# Shaping a Nanobody Interface on a Bacterial PDZ Domain

The target is a PDZ domain-containing protein from bacteria, and the sequence shown may be one domain of it. PDZ domains are best known for gripping the tail ends of other proteins. The binder is a nanobody, a single antibody domain that reaches its target mainly through three loops, CDR1, CDR2 and CDR3.

Target sequence: MLVACTGPLSFLAASPKRGTIGAILAQTPDGRLYVREAPEGLGAARAGVQPGDEILLIDGRDVRQLSTEAVHRALAGSVGSPVKLTLVRGNSIVRVTVWRTEPVRAGTRPP

Starting binder sequence: EVQLVESGGGVVQPGGSLRLSCVASRIPSKNGFMAWYRQTPGNQRDWLATILYEDDIFYADSVKGRFTVSRDNAKNTVYLQMNSLRPEDTALYYCRDPQTDYWGQGTLVTVSS

Structure prediction before any mutation:
Amino acid sequence: MLVACTGPLSFLAASPKRGTIGAILAQTPDGRLYVREAPEGLGAARAGVQPGDEILLIDGRDVRQLSTEAVHRALAGSVGSPVKLTLVRGNSIVRVTVWRTEPVRAGTRPP
Amino acid sequence: EVQLVESGGGVVQPGGSLRLSCVASRIPSKNGFMAWYRQTPGNQRDWLATILYEDDIFYADSVKGRFTVSRDNAKNTVYLQMNSLRPEDTALYYCRDPQTDYWGQGTLVTVSS
Repeated sequence: MLVACTGPLSFLAASPKRGTIGAILAQTPDGRLYVREAPEGLGAARAGVQPGDEILLIDGRDVRQLSTEAVHRALAGSVGSPVKLTLVRGNSIVRVTVWRTEPVRAGTRPP
Repeated sequence: EVQLVESGGGVVQPGGSLRLSCVASRIPSKNGFMAWYRQTPGNQRDWLATILYEDDIFYADSVKGRFTVSRDNAKNTVYLQMNSLRPEDTALYYCRDPQTDYWGQGTLVTVSS
């Protein structure tokens, strides 16, 4: 973002910030997507997503029919926007709406 | 072991419409997940749309506004209404429960003048 010419607080008038669900994910070789961590205070944890959940659908899209890049695009969106996840937790289906939050900076990634 | 059977494929002109059906071989459980996919020769399958048991419906951008999913619970049938068809919609169409690993035979849609 190159907005050096705008005033110090004009970022509020800029394009909406990109958000994420606030989860650390792992993908298996067969394309299944699992939640490794859901740090407190971020969208996924607030929605009740738990470590060990498998993400089956993202806004109804079959995760195993998506490339890794497409998964990231499907999870990204404007901060404060919702994404619907369908999770497999043990033998149960759990459906949650996750409100996207600001991404964690690379040097401050949660444990 | 729910088996899903696709039907309703055929040959249509560009700009035409066609309705596909997806019928469960036995009554679906409380889940009711159904998704539509298509595959062109030599390519991977593409996801098109999903309907969840509470009638939440999602569409791929490529078909949004042209395709509509509906459900008739009394008939255990999910429909894909395809409008404004284009030659690039020519494909083998499948319905499937995303929780399973199995694919049916599909139903062929050909859009040609």

Residues are numbered sequentially along each chain, so the binder's numbers may differ from standard antibody schemes. Every structure and every verdict below is computed; no affinity has been measured, and whether any of these designs binds is unknown.

## The site

The target offers a mixed surface. Its strands supply a greasy patch, L56, L57 and I93, with T86 close by and two positive residues, K84 and R95, toward one side. A loop running through D59, G60, R61 and D62 leads into a short helical stretch with R64 and Q65.

In the starting model, the binder's CDR2 covers the K84 and R95 side. There D56 forms salt bridges with both, E54 forms one with R95, F58 lies against D59, G60 and K84, and T50 hydrogen-bonds to the backbone of G60. Framework residue W47 also hydrogen-bonds to that backbone and rests on G60 and R61, while Y37 hydrogen-bonds to D62. From CDR3, R96 pairs with D62, D101 pairs with R64, and P98 sits on L57. F33 of CDR1 covers L56, L57 and T86.

## CDR2 along G60, K84 and R95

The first mutant carries T50K. It is through this substitution that the binder is modified, and its predicted affinity for the target falls steeply, so the working design is still the starting one. T50 is a small residue in CDR2, touching G60 and hydrogen-bonding to its backbone. With lysine there, the model finds no dependable placement, so no new contacts can be read. A likely reason is size: lysine is much bulkier than threonine.

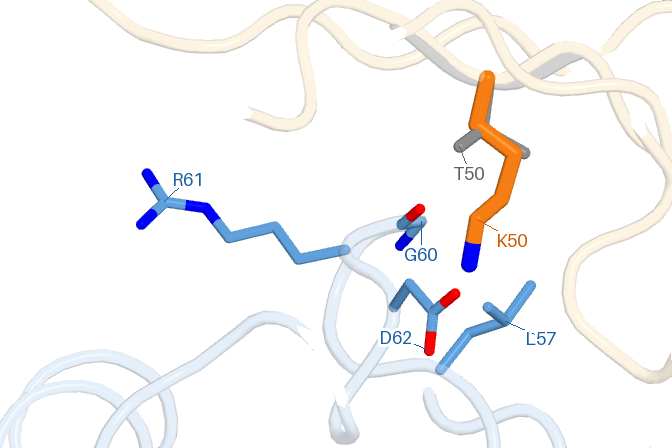
T50K laid onto the earlier design's pose, with the old side chain in gray, the new one in orange and target residues L57, G60, R61 and D62 in blue. Each close-up shows one of several predicted models, with close polar atoms joined by dashes; the discussion ignores those that don't recur across predictions.

The next mutant combines D56E and F58L. Provided both are present, the binder's hold on the target is expected to loosen greatly, and the pair is not carried forward. In the working design, D56 bridges K84 and R95, and F58 lies over D59, G60 and K84. The mutant's pose is too uncertain to show what replaces these contacts. Glutamate keeps the negative charge, whereas leucine gives up an aromatic ring, which may matter here, but the pair cannot be split into separate effects.

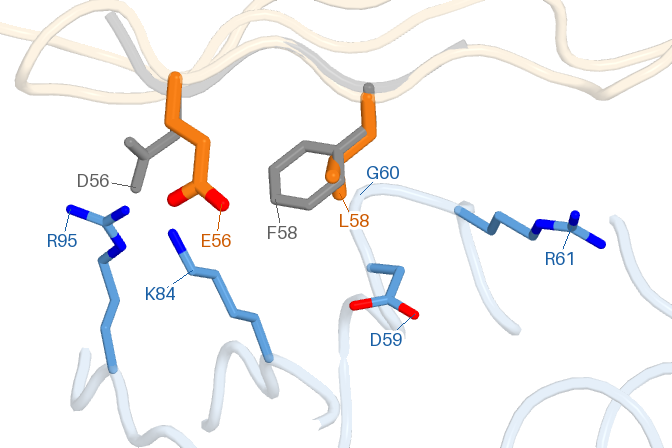
D56E and F58L laid onto the earlier design's pose, near target residues D59, G60, R61, K84 and R95.

L52R follows. For binding to the target, this substitution is predicted to be strongly detrimental, and the working design stays put. L52 makes only slight contact with L57, T86 and R95. The arginine form has no reliable modelled pose, but the chemistry suggests a cause: a positive side chain is being placed near the target's own positive R95.

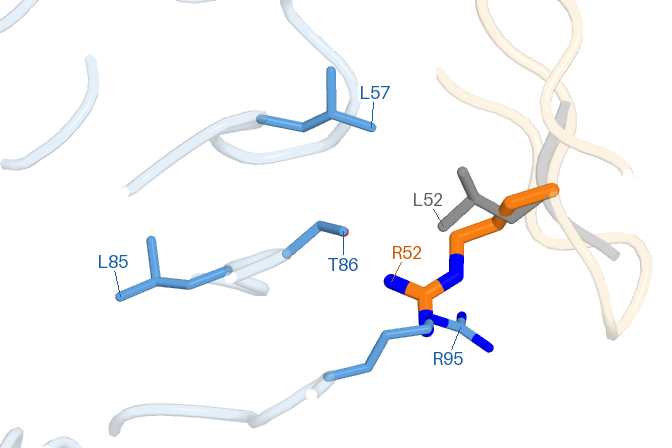
L52R laid onto the earlier design's pose, near target residues L57, L85, T86 and R95.

## CDR3 beside D62, and its partners in CDR2

The next substitution, R96L, moves to CDR3. Against the target, the R96L form is predicted to perform far worse than the working design, which is retained. R96 has a salt bridge with D62, though it also sits near R64, which carries the same charge. Leucine can neither pair with D62 nor hydrogen-bond through its side chain, and that loss probably outweighs any relief from R64. The mutant's own contacts cannot be trusted.

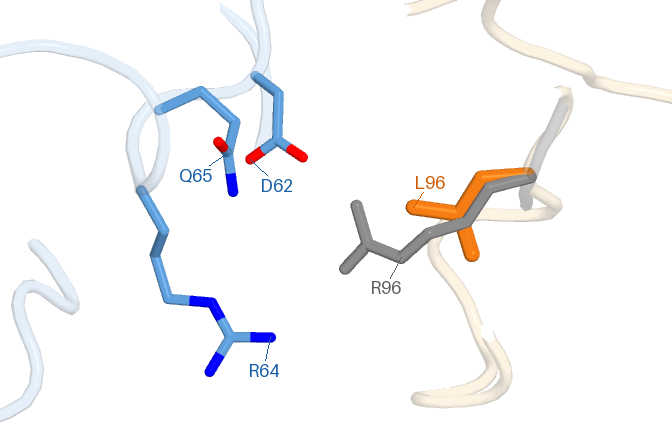
R96L laid onto the earlier design's pose, near target residues D62, R64 and Q65.

Three substitutions come together next: L52D, Y53P and P98V. It is through this trio that the binder is modified, and its predicted affinity for the target rises; all three enter the working design. D52 now forms a salt bridge with R95, where leucine had only grazed the surface. Y53 had brushed R95, and P53 has no lasting contact. V98 leaves L57 for D62 and adds a hydrogen bond from its backbone to R64, while D101 loses its salt bridge with R64. The new acid facing R95 is a plausible source of the gain, but the three changes were never tested apart.

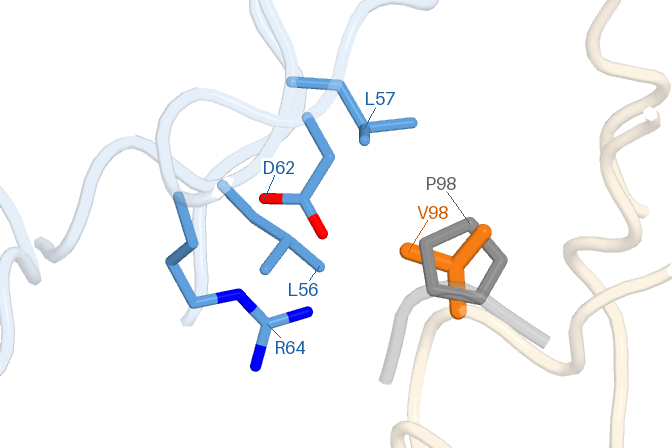
P98V in CDR3, near target residues L56, L57, D62 and R64.

Another triple mutant brings D56S, F58L and R96S. Provided these are present, the binder's hold on the target is predicted to weaken drastically, and none is kept. Before the change, D56 pairs with K84 and R95, F58 covers D59, G60 and K84, and R96 pairs with D62. Serine carries no charge, so both sets of salt bridges would be lost along with the aromatic ring. That fits the result, although the pose is unreliable and the shares of the three cannot be told apart.

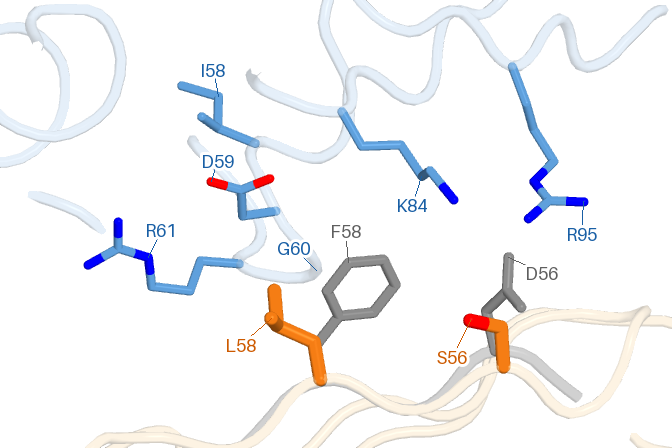
D56S and F58L laid onto the earlier design's pose, near target residues I58, D59, G60, R61, K84 and R95.

## The G60 contact and the tip of CDR3

T50L returns to the threonine beside G60. For binding to the target, it is, by prediction, severely detrimental, and the working design is unchanged. Threonine's side chain hydrogen-bonds to the backbone of G60; leucine's cannot, and it is larger as well. Since lysine, also larger, fared just as badly here, limited space is a reasonable inference, though neither mutant yields a pose that could confirm it.

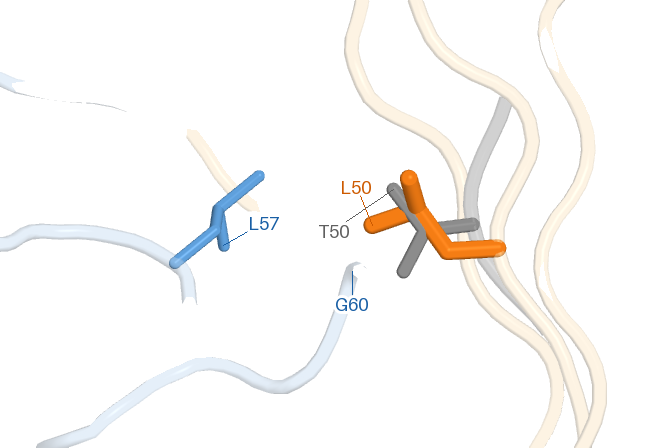
T50L in CDR2, near target residues L57 and G60.

Q99I changes a residue near the end of CDR3. Against the target, the Q99I form is predicted to perform far better than the working design, and it becomes the new one. Glutamine had only light contact with I93, while isoleucine settles firmly against it. Matching a greasy side chain to a greasy target residue is the likely benefit, and here a single substitution accounts for the whole change. Around it, F33 gains contact with R95, and V98 loses its backbone hydrogen bond to R64.

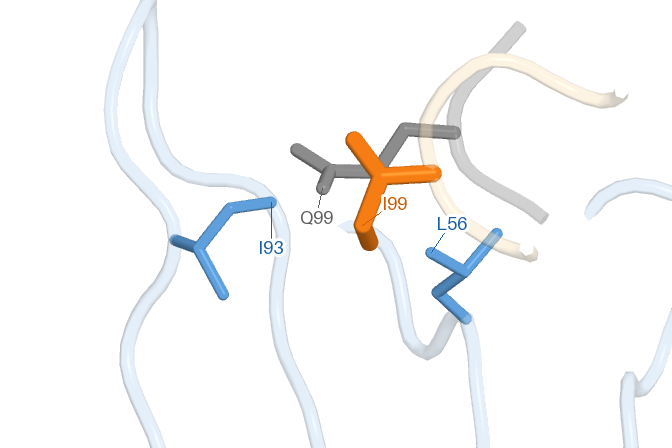
Q99I in CDR3, near target residues L56 and I93.

## The acids facing R95, and the hydrophobic end of CDR3

The next mutant pairs D52F with D56I. It is through these two that the binder is modified, and its predicted affinity for the target falls sharply; neither is kept. In the working design, D52 pairs with R95, and D56 with both K84 and R95. Both replacements are uncharged, so the binder gives up two acids facing a positive part of the target. That is the probable problem, even though no trustworthy pose shows the outcome directly.

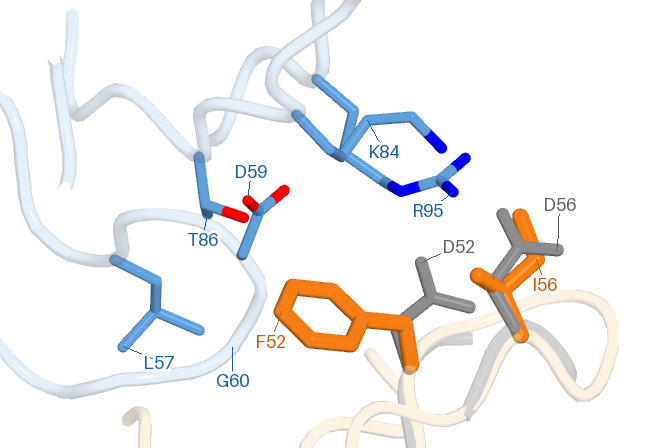
D52F and D56I laid onto the earlier design's pose, near target residues L57, D59, G60, K84, T86 and R95.

D56I appears again, now with V98L and I99E. Provided all three are present, the binder's hold on the target is expected to loosen severely, and the working design stands. D56 holds K84 and R95, V98 rests on L57, and I99 covers I93. The mixture removes an acid from beside positive residues and puts a charge beside greasy I93, both unfavorable on chemical grounds. V98L is a milder change, but its own effect is hidden, and the new contacts are unresolved.

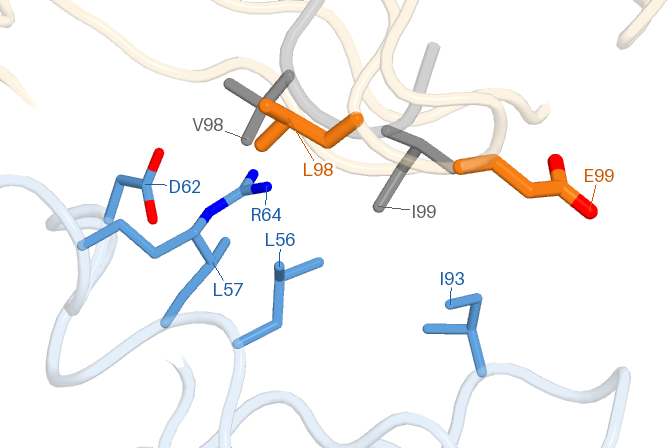
V98L and I99E in CDR3, near target residues L56, L57, D62, R64 and I93.

F58S tests the CDR2 phenylalanine alone. For binding to the target, it is predicted to be detrimental, and F58 stays. The phenylalanine spreads over D59, G60 and K84. Serine instead hydrogen-bonds through its side chain to the backbone of D59. One polar contact apparently does not repay the loss of a large aromatic surface.

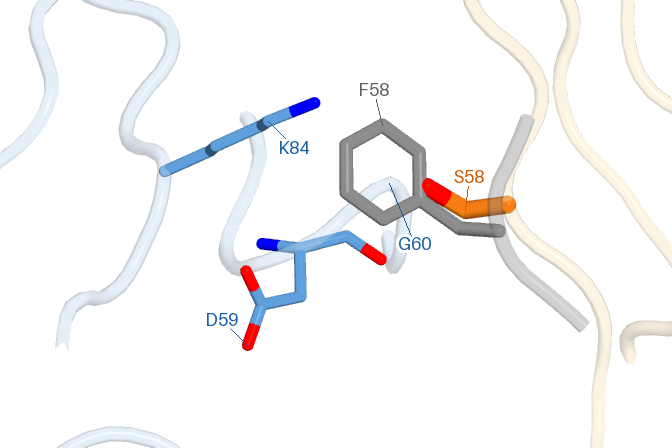
F58S in CDR2, near target residues D59, G60 and K84.

## CDR1 and CDR3 across the patch

The next mutant joins F33I in CDR1 to R96Y in CDR3. Against the target, this form is predicted to perform better than the working design, and both substitutions are carried forward. F33 had covered L57, T86, I93 and R95; I33 keeps only L57. Y96 trades the salt bridge with D62 for hydrogen bonds to D62, R64 and Q65, and still lies against D62. Tyrosine removes the like charge near R64 yet keeps a polar link to D62, which leucine could not do, so it may be the helpful partner. No mutant tests either change alone. Elsewhere, V98 gains contact with L56 and regains its backbone hydrogen bond to R64, while E54 loses its salt bridge with R95.

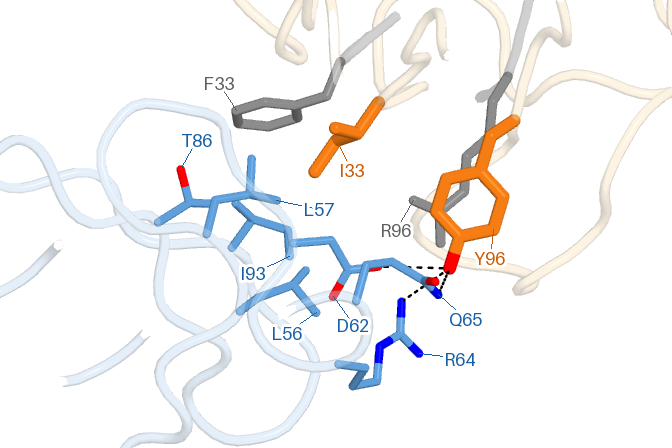
F33I and R96Y, near target residues L56, L57, D62, R64, Q65, T86 and I93.

## D56, Y96 and their neighbors

D56L isolates the CDR2 acid. It is through this substitution that the binder is modified, and its predicted affinity for the target falls, so D56 is retained. In the current model, D56 pairs with R95 alone. Leucine still touches R95 but has no charge to offer it. E54 recovers its salt bridge with R95, yet this does not seem to make up the difference.

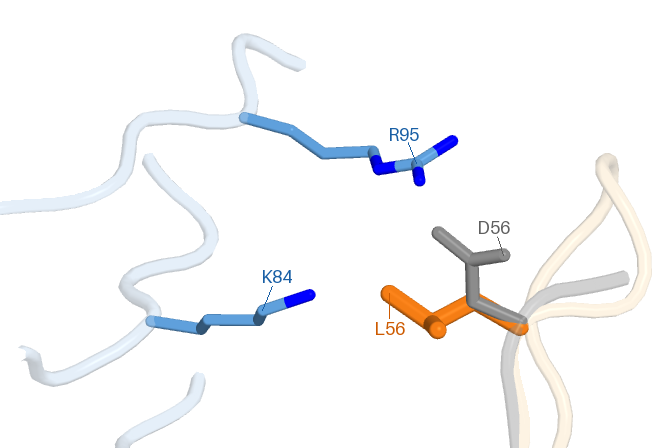
D56L in CDR2, near target residues K84 and R95.

Y96W and I99L arrive together. Provided both are present, the binder's hold on the target is predicted to loosen dramatically, and neither is adopted. Tryptophan lies against D62 and Q65 but loses tyrosine's hydrogen bonds to D62, R64 and Q65. L99 sits more firmly on I93 than I99, which now has only slight contact with L56 and I93. The lost polar network is the likelier cause, though the two effects remain entangled.

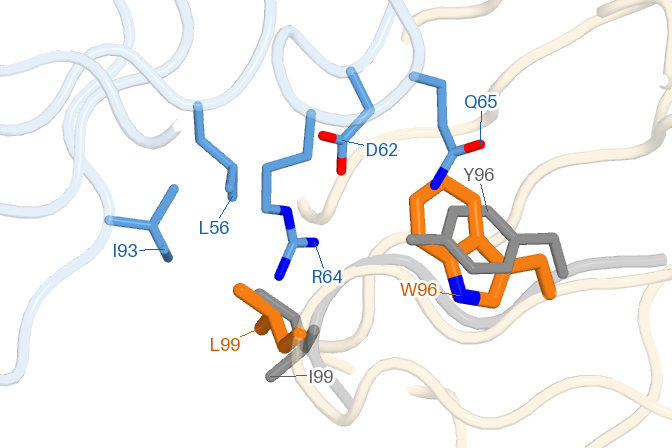
Y96W and I99L in CDR3, near target residues L56, D62, R64, Q65 and I93.

E54W exchanges an acid for a large aromatic. For binding to the target, it is predicted to be neutral, and the working design keeps its glutamate. E54 lies against R95 without a salt bridge; W54 covers both R95 and I93. I99 also gains contact with I93, and D101 with R64. The added surface may simply offset the lost negative charge.

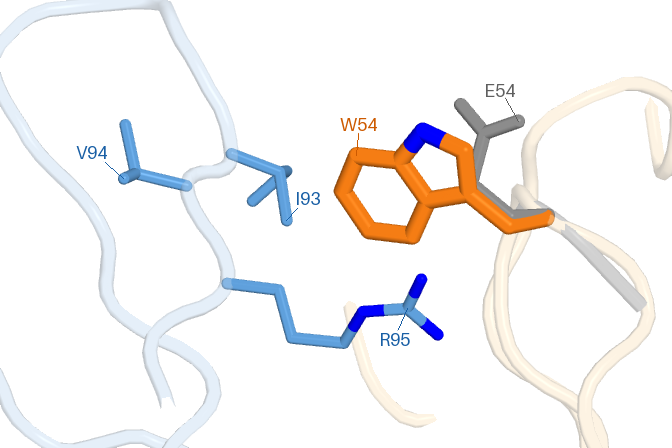
E54W in CDR2, near target residues I93, V94 and R95.

D56Y gives the acid's position a polar aromatic. Against the target, the D56Y form is predicted to perform worse than the working design, and it is set aside. Tyrosine hydrogen-bonds to K84 and lies along it, but the salt bridge with R95 is gone. E54 again pairs with R95, and V98 gains contact with D62. As with leucine, the missing charge at position 56 is the simplest explanation.

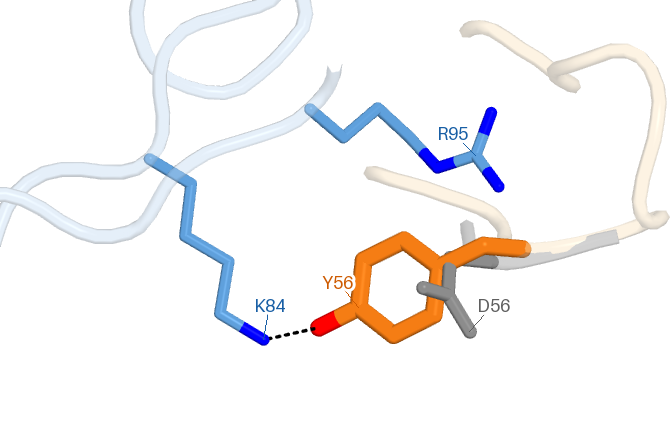
D56Y in CDR2, near target residues K84 and R95.

V98I and I99A alter neighboring CDR3 residues. It is through this pair that the binder is modified, and its predicted affinity for the target falls; the working design is kept. I98 preserves the contacts of V98 with L56 and L57 and its backbone hydrogen bond to R64, and adds D62. A99 has no lasting contact, whereas I99 had lightly touched L56 and I93. D101 gains contact with R64. The smaller side chain at 99 is the natural suspect, but the pair does not prove it.

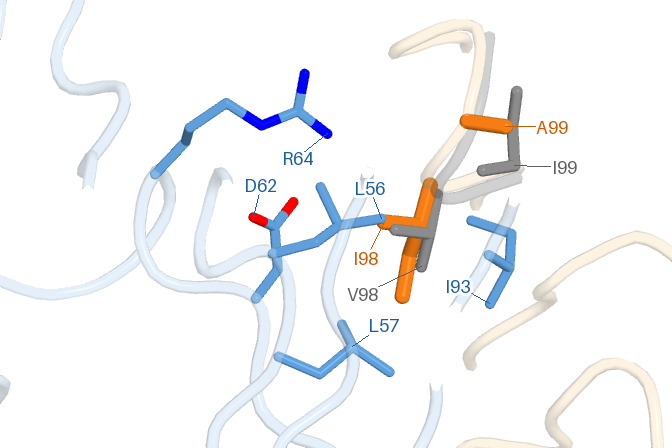
V98I and I99A in CDR3, near target residues L56, L57, D62, R64 and I93.

## The finished interface

The best design overall is therefore the one that took on L52D, Y53P and P98V, then Q99I, then F33I and R96Y. It is predicted to bind far better than the starting design.

Final binder sequence: EVQLVESGGGVVQPGGSLRLSCVASRIPSKNGIMAWYRQTPGNQRDWLATIDPEDDIFYADSVKGRFTVSRDNAKNTVYLQMNSLRPEDTALYYCYDVITDYWGQGTLVTVSS

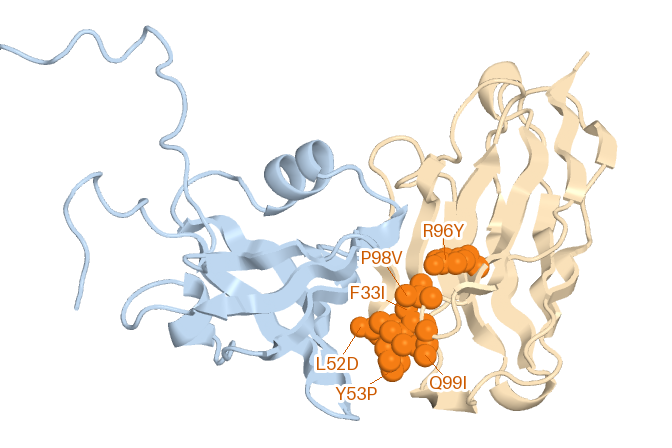
The whole final complex, with the target in pale blue, the binder in pale orange and the side chains that differ from the start as orange spheres.

## What this target wants from a binder

The predictions favor negative charge opposite R95. At position 56, aspartate outperforms leucine and tyrosine in single tests; glutamate was tried only alongside F58L, so it remains open. At position 52, aspartate arrived in a successful group, while arginine alone did badly, so an acid is favored and a positive charge is best avoided. Position 54 is more forgiving, accepting glutamate or tryptophan about equally.

Around G60, they favor a small, hydrogen-bonding threonine at position 50, where both larger replacements failed badly, and a broad aromatic at 58, where serine alone was worse. W47 also contacts G60, but was never varied.

Beside D62, R64 and Q65, position 96 appears to need a side chain that can make polar contacts. Tyrosine is the best seen, though it came with F33I, and leucine was poor. Being aromatic is probably not enough, since tryptophan did badly in its paired test.

Against L56, L57 and I93, the predictions favor greasy side chains in CDR3. Isoleucine at 99 has the clearest support, having been tested alone against glutamine. Valine at 98 fits well, but its exact preference is unsettled, as is that of isoleucine at 33, because their changes always came in company.